Fitting a nanobody to a helical face of a Paenibacillus DUF7667 protein

How does a binder grip a surface that is greasy in some places and charged in others? The site on this DUF7667 family protein from Paenibacillus is mostly helical, with alanines, a leucine and aromatic rings lying among acids, lysines and amides. A partner must cover the nonpolar patches without stranding the polar groups beside them.

The target sequence: MAIMIHPVQRRLAELTIKMLQGGLNLFEASEMMHCLRANADLVQKIDGYKEAAYAAQCNEQMDLVMHFSQKLDEMEAKCT

The starting nanobody: EVQLVESGGGLVQAGGSLRLSCVASGITIATNSNAWYRQPPGNERDWVATIFDDEAVYADSVKGRFTVSRDNAKNTLYLQMNSLEPEDTATYYCWDFDDDIWGQGTLVTVSS

The two are predicted to dock like this:
Amino acid sequence: MAIMIHPVQRRLAELTIKMLQGGLNLFEASEMMHCLRANADLVQKIDGYKEAAYAAQCNEQMDLVMHFSQKLDEMEAKCT
Amino acid sequence: EVQLVESGGGLVQAGGSLRLSCVASGITIATNSNAWYRQPPGNERDWVATIFDDEAVYADSVKGRFTVSRDNAKNTLYLQMNSLEPEDTATYYCWDFDDDIWGQGTLVTVSS
């Protein structure tokens, strides 16, 4: 069973390690801020789809369950 | 230049009703998933409801009292809030899942 990492998480980890070892130049610091914002948006979107899917499942609204589950699958497909 | 703008908040007595509006500009919301969240004073933002393809799901705390709808011609999301309770006091935000954009919020205060 493979643990998957989103590209935003991978890049953020690389920039963090570089920052801790010697610091970032101006362009790398800007990229890190972009990655931080992208990571926050990713987490909120995943949590939002999960909450909506769970509520839809409890109500047996299966068209919505399928829709939100498909969105989550699409986001997972971007991970390696 | 993409934005969501909430309106309709205000002071209301317990048991009353309010309708919130969220007007979208720079995007079309008709085919998107949209949600309402709320942030009670001093607390974290909580999920209220989500709508897709004119079908909605609700948090247990608001089910039966709140209704989400959309007017695609006006590019506007609505939240009809009935039987309001003091615990519903919060700043209410709309959110678009597809474009990752939040509104600025509208304050609802429910007095006992």
């Amino acid at each position: 069973m493979a643990i998957m990492i989103h590209p935003v998480q991978r890049r953020l980890a690389e920039l963090t390690i570089k920052m801790l070892q010697g610091g970032l130049n101006l362009f790398e610091a800007s990229e890190m801020m972009h990655c931080l914002r992208a990571n926050a948006d990713l987490v909120q979107k995943i949590d939002g789809y999960k909450e909506a899917a769970y509520a839809a499942q409890c109500n047996e609204q299966m068209d919505l369950v399928m829709h939100f589950s498909q969105k989550l699958d699409e986001m997972e497909a971007k991970c390696t | 230049e993409v934005q969501l703008v909430e309106s309709g908040g205000g002071l209301v007595q317990a048991g009353g009703s309010l309708r919130l509006s969220c007007v979208a500009s720079g995007i079309t919301i008709a085919t998107n998933s949209n949600a309402w969240y709320r942030q009670p004073p001093g607390n974290e933002r909580d999920w209220v409801a989500t709508i897709f393809d004119d079908e909605a799901v609700y948090a247990d705390s608001v089910k039966g009292r709140f209704t989400v709808s959309r007017d695609n011609a006006k590019n506007t999301l609505y939240l009809q809030m009935n039987s309001l309770e003091p615990e519903d006091t919060a700043t209410y935000y709309c959110w678009d899942f597809d474009d990752d954009i939040w509104g600025q919020g509208t304050l609802v205060t429910v007095s006992s």

Every structure here is a prediction, and every effect on binding is judged from the modelled interface, with nothing measured. Residues are numbered sequentially along each chain, without an antibody numbering scheme. Swaps are always in the nanobody, and each design is compared with the parent, the best design up to that point.

1. What does Asp98Gln do in CDR3, where the aspartate only grazes the target's Lys45, Tyr49 and Lys71? Predicted affinity falls sharply. The model cannot place this nanobody with confidence, so there are no new contacts to read. Such light contacts do not explain the loss, though the aspartate may help shape the loop.

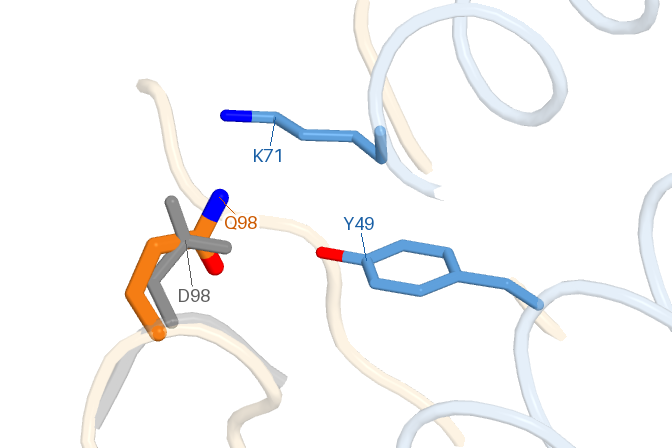
Asp98Gln laid onto the parent's pose, with the old side chain gray, the new one orange, and the target's Tyr49 and Lys71 blue. Each close-up shows one of several predicted models, with close polar atoms joined by dashes; the discussion ignores those that don't recur across predictions.

2. In CDR2, Glu55 hydrogen-bonds to the target's Gln61, rests against Gln61 and Leu64, and sits near the like-charged Asp63. What follows from Glu55Gly? Predicted affinity holds level, and the parent stays. Glycine just brushes Leu64, while the binder's Tyr37 gains a hydrogen bond to the target's Gln44 and its Trp95 settles against that residue. Lost contacts and relieved repulsion may roughly cancel.

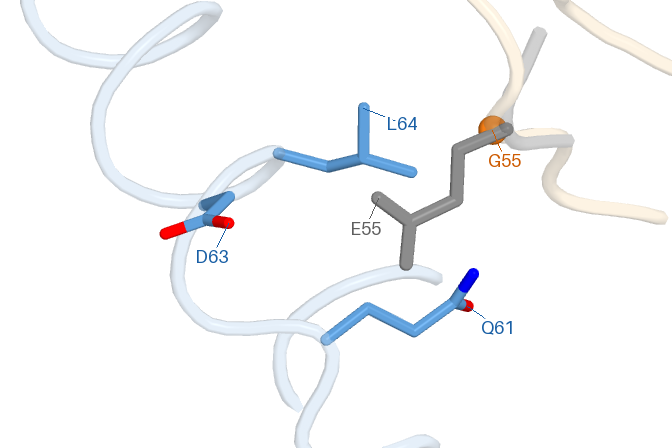
Glu55Gly beside the target's Gln61, Asp63 and Leu64.

3. And Asp98Gly, which removes the side chain that skims the target's Lys45, Tyr49 and Lys71? It is predicted to impair binding severely, and no reliable pose emerges. Both a longer side chain and none at all fare badly in this parent, so crowding alone is an unlikely cause.

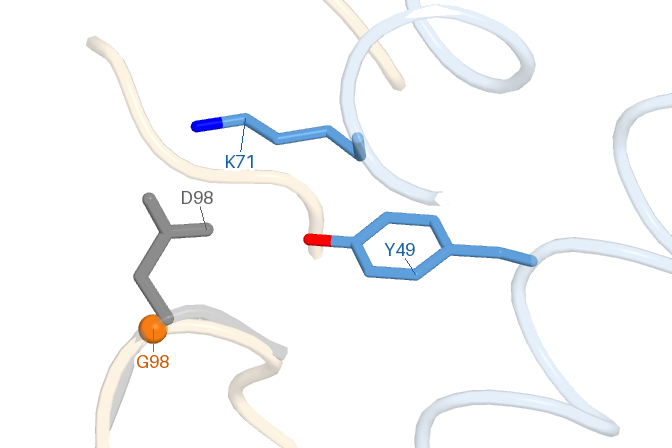
Asp98Gly laid onto the parent's pose, near the target's Tyr49 and Lys71.

4. Ser33 in CDR1 hydrogen-bonds to the target's His67, so how does Ser33Asp fare? Predicted affinity rises, and this design becomes the parent. Aspartate hydrogen-bonds to both Tyr49 and His67 and lies against their rings. Elsewhere, the binder's Tyr37 gains packing on Gln44, while its Glu55 and Trp95 lose packing on Gln61 and Lys45, respectively. The carboxylate probably helps by spanning polar partners that the short hydroxyl does not reach together.

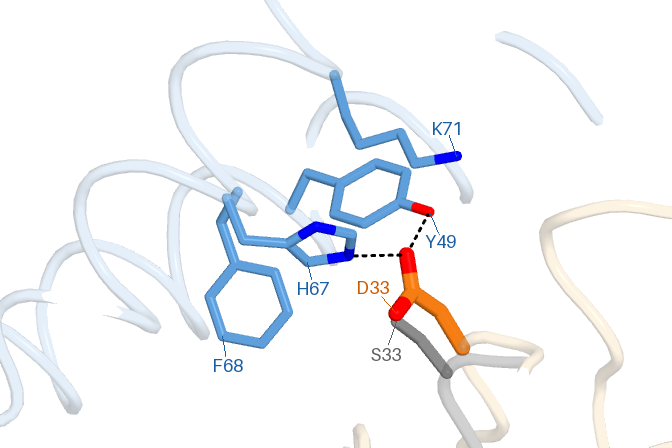
Ser33Asp among the target's Tyr49, His67, Phe68 and Lys71.

5. What about Phe52His, at a CDR2 ring that nestles against the target's Leu64, His67 and Phe68? The swap is predicted to improve binding and is carried forward. Histidine keeps that packing and adds a hydrogen bond to His67. A flat ring containing nitrogen seems well suited to a patch that is largely nonpolar but has a polar edge.

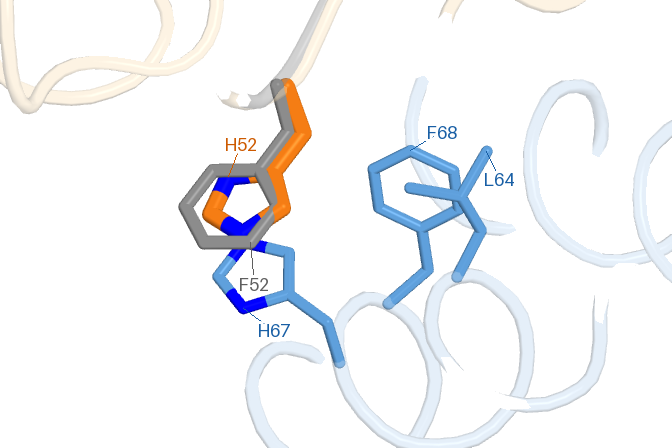
Phe52His against the target's Leu64, His67 and Phe68.

6. Asp33 bonds to the target's Tyr49 and His67, Tyr58 in CDR2 scarcely reaches Ala55, and Asp98 now forms a salt bridge with Lys71. What comes of Asp33Ser+Tyr58Arg+Asp98Pro? Predicted affinity falls steeply, leaving no trustworthy pose. Serine undoes an earlier gain and proline restricts the CDR3 backbone, but the blame cannot be divided among swaps made together.

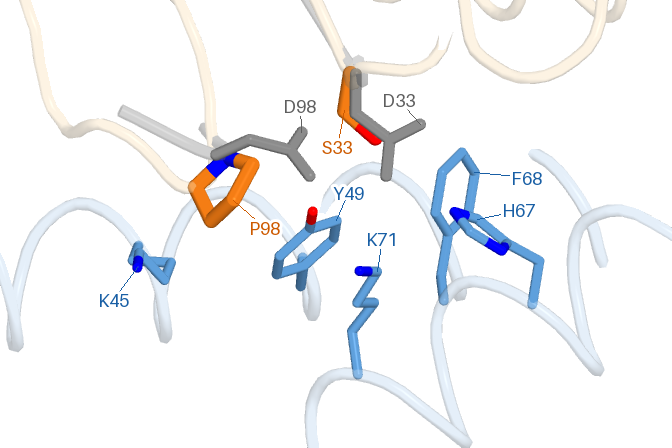
Asp33Ser and Asp98Pro laid onto the parent's pose, with the target's Lys45, Tyr49, His67, Phe68 and Lys71.

7. How does His52Tyr compare, given that histidine packs against the target's Leu64, His67 and Phe68 and hydrogen-bonds to His67? Predicted affinity falls, so histidine stays. Tyrosine covers the same residues but lacks the hydrogen bond, just as phenylalanine does. Its hydroxyl, at the far tip of the ring, is presumably in the wrong place to stand in for a histidine nitrogen.

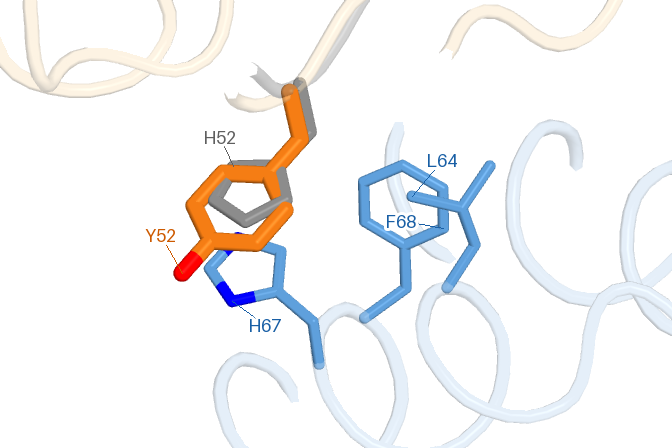
His52Tyr with the target's Leu64, His67 and Phe68.

8. With Asp98 paired to the target's Lys71, what does Asp98Thr do? Predicted affinity is essentially unchanged, and the swap is set aside. Threonine gives up the salt bridge and only grazes Lys45, while the binder's Asp100 comes near the like-charged Asp41. The bridge therefore looks dispensable here. Threonine may support the loop better than glutamine or glycine, or this improved parent may simply be more forgiving.

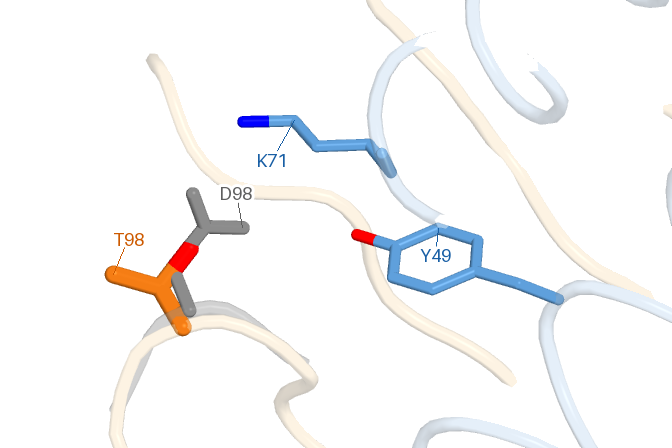
Asp98Thr near the target's Tyr49 and Lys71.

9. Asn32 in CDR1 and Asp99 in CDR3 have no lasting target contact, while Asp100 lies against the target's Asp41 and forms a salt bridge with Lys45. Where does Asn32Asp+Asp99Asn+Asp100Leu lead? Predicted affinity rises, and all three swaps enter the parent. Leu100 rests on Asp41 and Lys45, positions 32 and 99 still make no steady contact, and the binder's Trp47 loses its packing on Ala52. Removing an acid beside Asp41 may be worth more than the salt bridge, though no design isolates that swap.

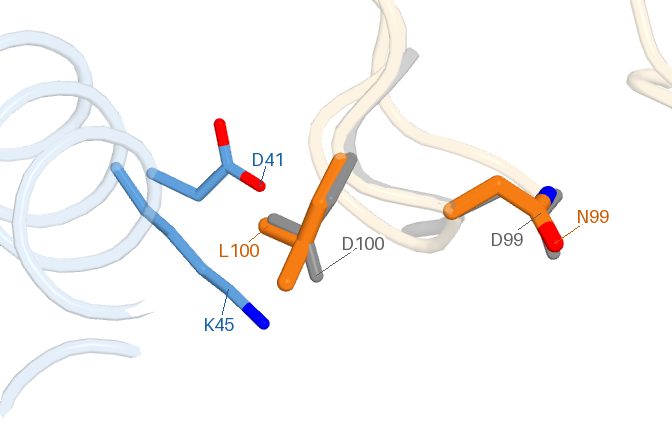
Asp100Leu and Asp99Asn, with the target's Asp41 and Lys45.

10. What happens with Glu55Ala, now that the glutamate leans on the target's Leu64 and remains close to Asp63? Predicted affinity barely moves, and the parent is kept. Alanine still reaches Leu64 and carries no charge, which suggests that the nearby like charges cost little.

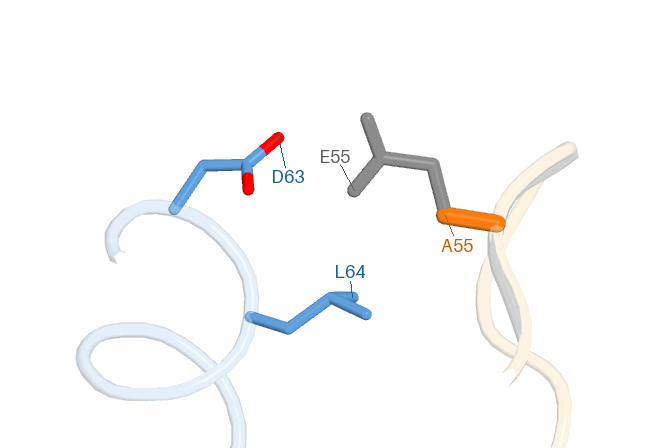
Glu55Ala next to the target's Asp63 and Leu64.

11. Asp53 in CDR2 makes no steady contact with the target, so what should we expect of Asp53Glu? The model predicts no real change in binding, and aspartate remains. Glutamate finds no partner either, so the same charge on a slightly longer arm probably still faces solvent.

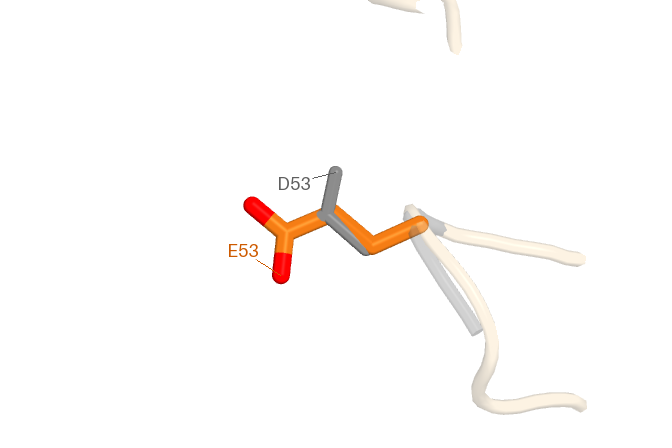
Asp53Glu, with no target residue close enough to be drawn.

12. Glu55 touches the target's Leu64 near Asp63, and the backbone of Ala56 hydrogen-bonds to Gln61. Phe97 in CDR3 covers Lys45, Gly48 and Tyr49, with a backbone hydrogen bond to Lys45. How does Glu55Phe+Ala56Tyr+Phe97Glu fare? It is predicted to impair binding and is dropped. Both backbone bonds survive and Phe55 touches Leu64, but Glu97 packs only against Tyr49. The binder's Thr50 and His52 lose packing on Ala52 and Phe68, respectively, while its Tyr37, Trp47 and Val57 gain some. Losing the ring that covers Gly48 is a plausible cause, although the added bulk in CDR2 could also matter.

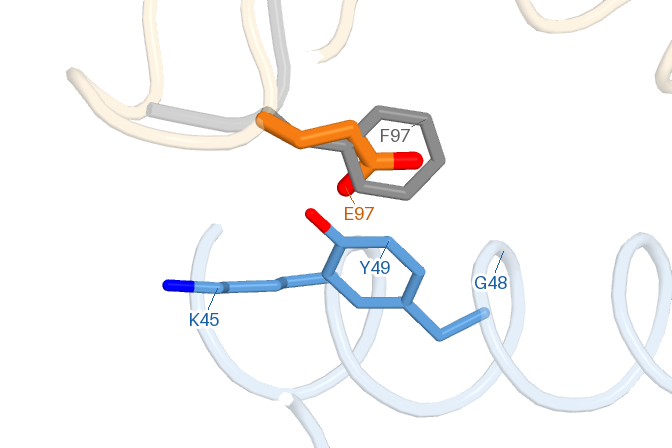
Phe97Glu over the target's Lys45, Gly48 and Tyr49.

13. What of Thr31Gly, at a CDR1 position with no persistent target contact? Predicted affinity stays about where it is, and so does the parent. Glycine also makes no steady contact, and the loop apparently tolerates the extra flexibility.

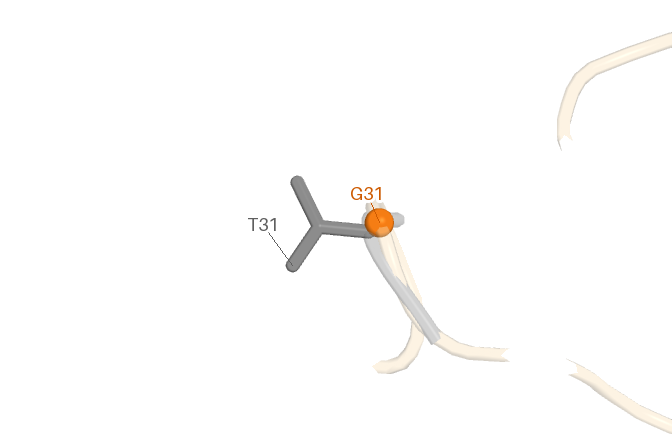
Thr31Gly, with no target residue near enough to be shown.

14. How does Glu55Thr play out, in the spot against the target's Leu64 and near Asp63? Binding is predicted to be much the same, so glutamate is retained. Threonine touches Leu64, and the binder's Trp47 and Val57 pick up packing on Ala52 and Leu64, respectively. Glycine, alanine and threonine all match glutamate here, so this side chain probably contributes little overall.

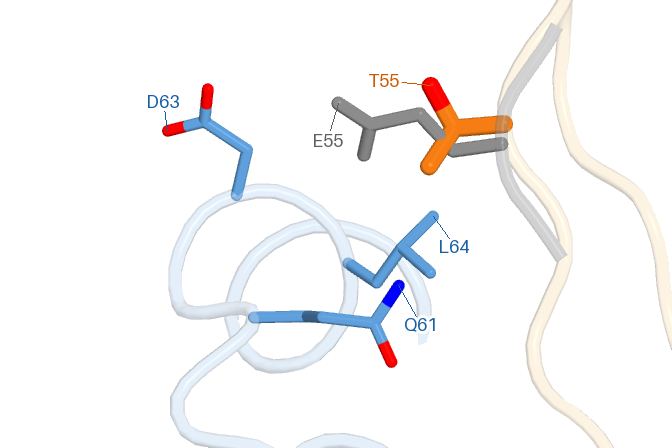
Glu55Thr with the target's Gln61, Asp63 and Leu64.

15. Asn34 in CDR1 has no steady target contact, Glu55 sits by the target's Leu64 and Asp63, and Leu100 rests on Asp41 and Lys45. What results from Asn34Leu+Glu55Gln+Leu100Lys? Predicted affinity shows no clear shift, and the parent stands. Leu34 makes no steady contact, Gln55 touches Leu64, and the binder's Asp98 loses its salt bridge to Lys71. Lys100 packs where leucine does, perhaps through its hydrocarbon stem, though opposing effects could be hidden in this combination.

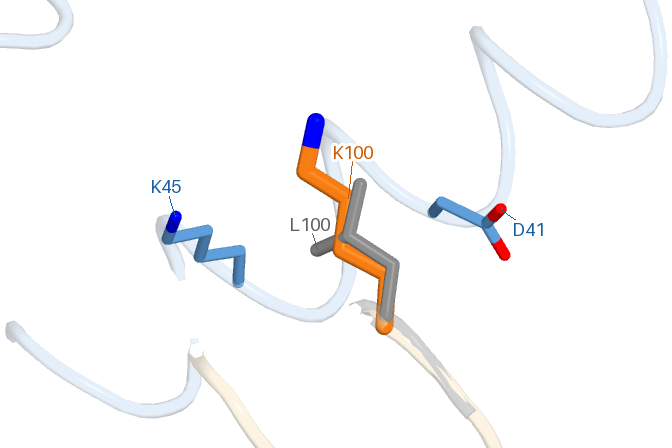
Leu100Lys beside the target's Asp41 and Lys45.

16. His52 holds the target's Leu64, His67 and Phe68, Val57 in CDR2 sits on Ala52, Ala55 and Ala56, and Phe97 covers Lys45, Gly48 and Tyr49. What does His52Ser+Val57Phe+Phe97Tyr bring? Predicted affinity falls a long way, and the complex cannot be modelled with confidence. Serine may leave a gap, phenylalanine may crowd the alanines, and tyrosine adds a hydroxyl that might lack a partner, but these possibilities cannot be separated.

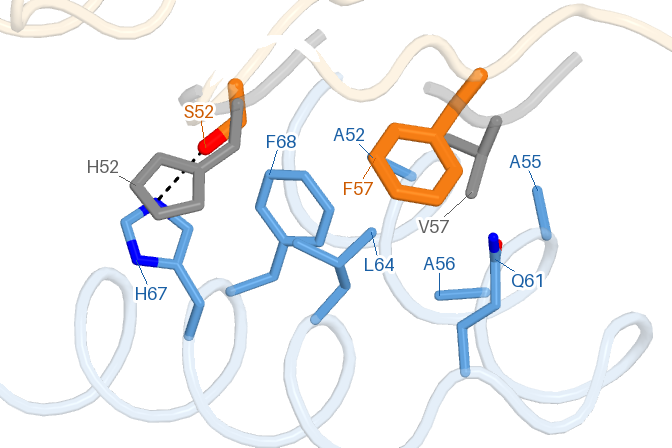
Val57Phe and His52Ser laid onto the parent's pose, with the target's Ala52, Ala55, Ala56, Gln61, Leu64, His67 and Phe68.

The best design overall is design 9, which carries Asn32Asp+Ser33Asp+Phe52His+Asp99Asn+Asp100Leu. Its interface is confidently modelled, and it is predicted to bind far better than the starting nanobody.

Its sequence: EVQLVESGGGLVQAGGSLRLSCVASGITIATDDNAWYRQPPGNERDWVATIHDDEAVYADSVKGRFTVSRDNAKNTLYLQMNSLEPEDTATYYCWDFDNLIWGQGTLVTVSS

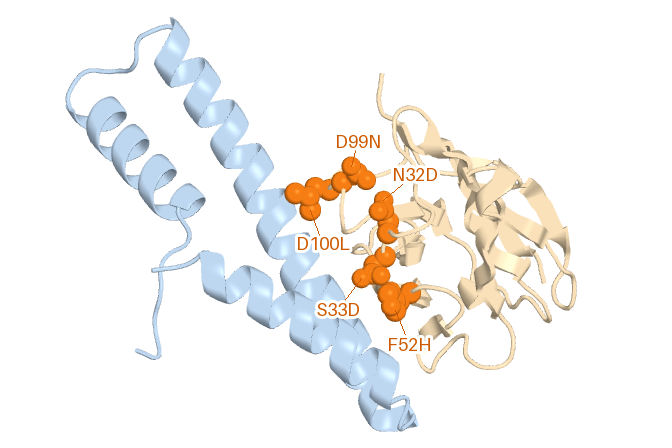
The whole final complex, with the target pale blue, the binder pale orange, and the side chains that differ from the start as orange spheres.

So what does this target want from a binder? The predictions most clearly favor compact side chains that pack and hydrogen-bond at once: Asp33 across the target's Tyr49 and His67, and His52 against Leu64, His67 and Phe68. With less certainty, they favor a ring at 97 over Gly48 and Tyr49, a small nonpolar residue at 57 on the alanine patch, and a non-acidic residue such as leucine at 100 beside Asp41 and Lys45.

Around these, the binder's Trp47 covers the target's Glu51 and Ala55, and Thr50 meets Ala52 and Phe68. Tyr37, Trp95 and Trp102 gather at the target's Gln44, while the binder's Lys63 and the backbone of its Ala56 hydrogen-bond to Asn59 and Gln61, respectively. None of these is tested alone.

Positions 31, 53 and 55 accept the single swaps tried, without predicted gain. Position 98 calls for care: the predictions allow aspartate or, in an improved parent, threonine, and argue against glutamine and glycine. They also argue against a ring at 52 that cannot hydrogen-bond to His67, and against the tested combinations that replace Phe97 while adding bulk to CDR2.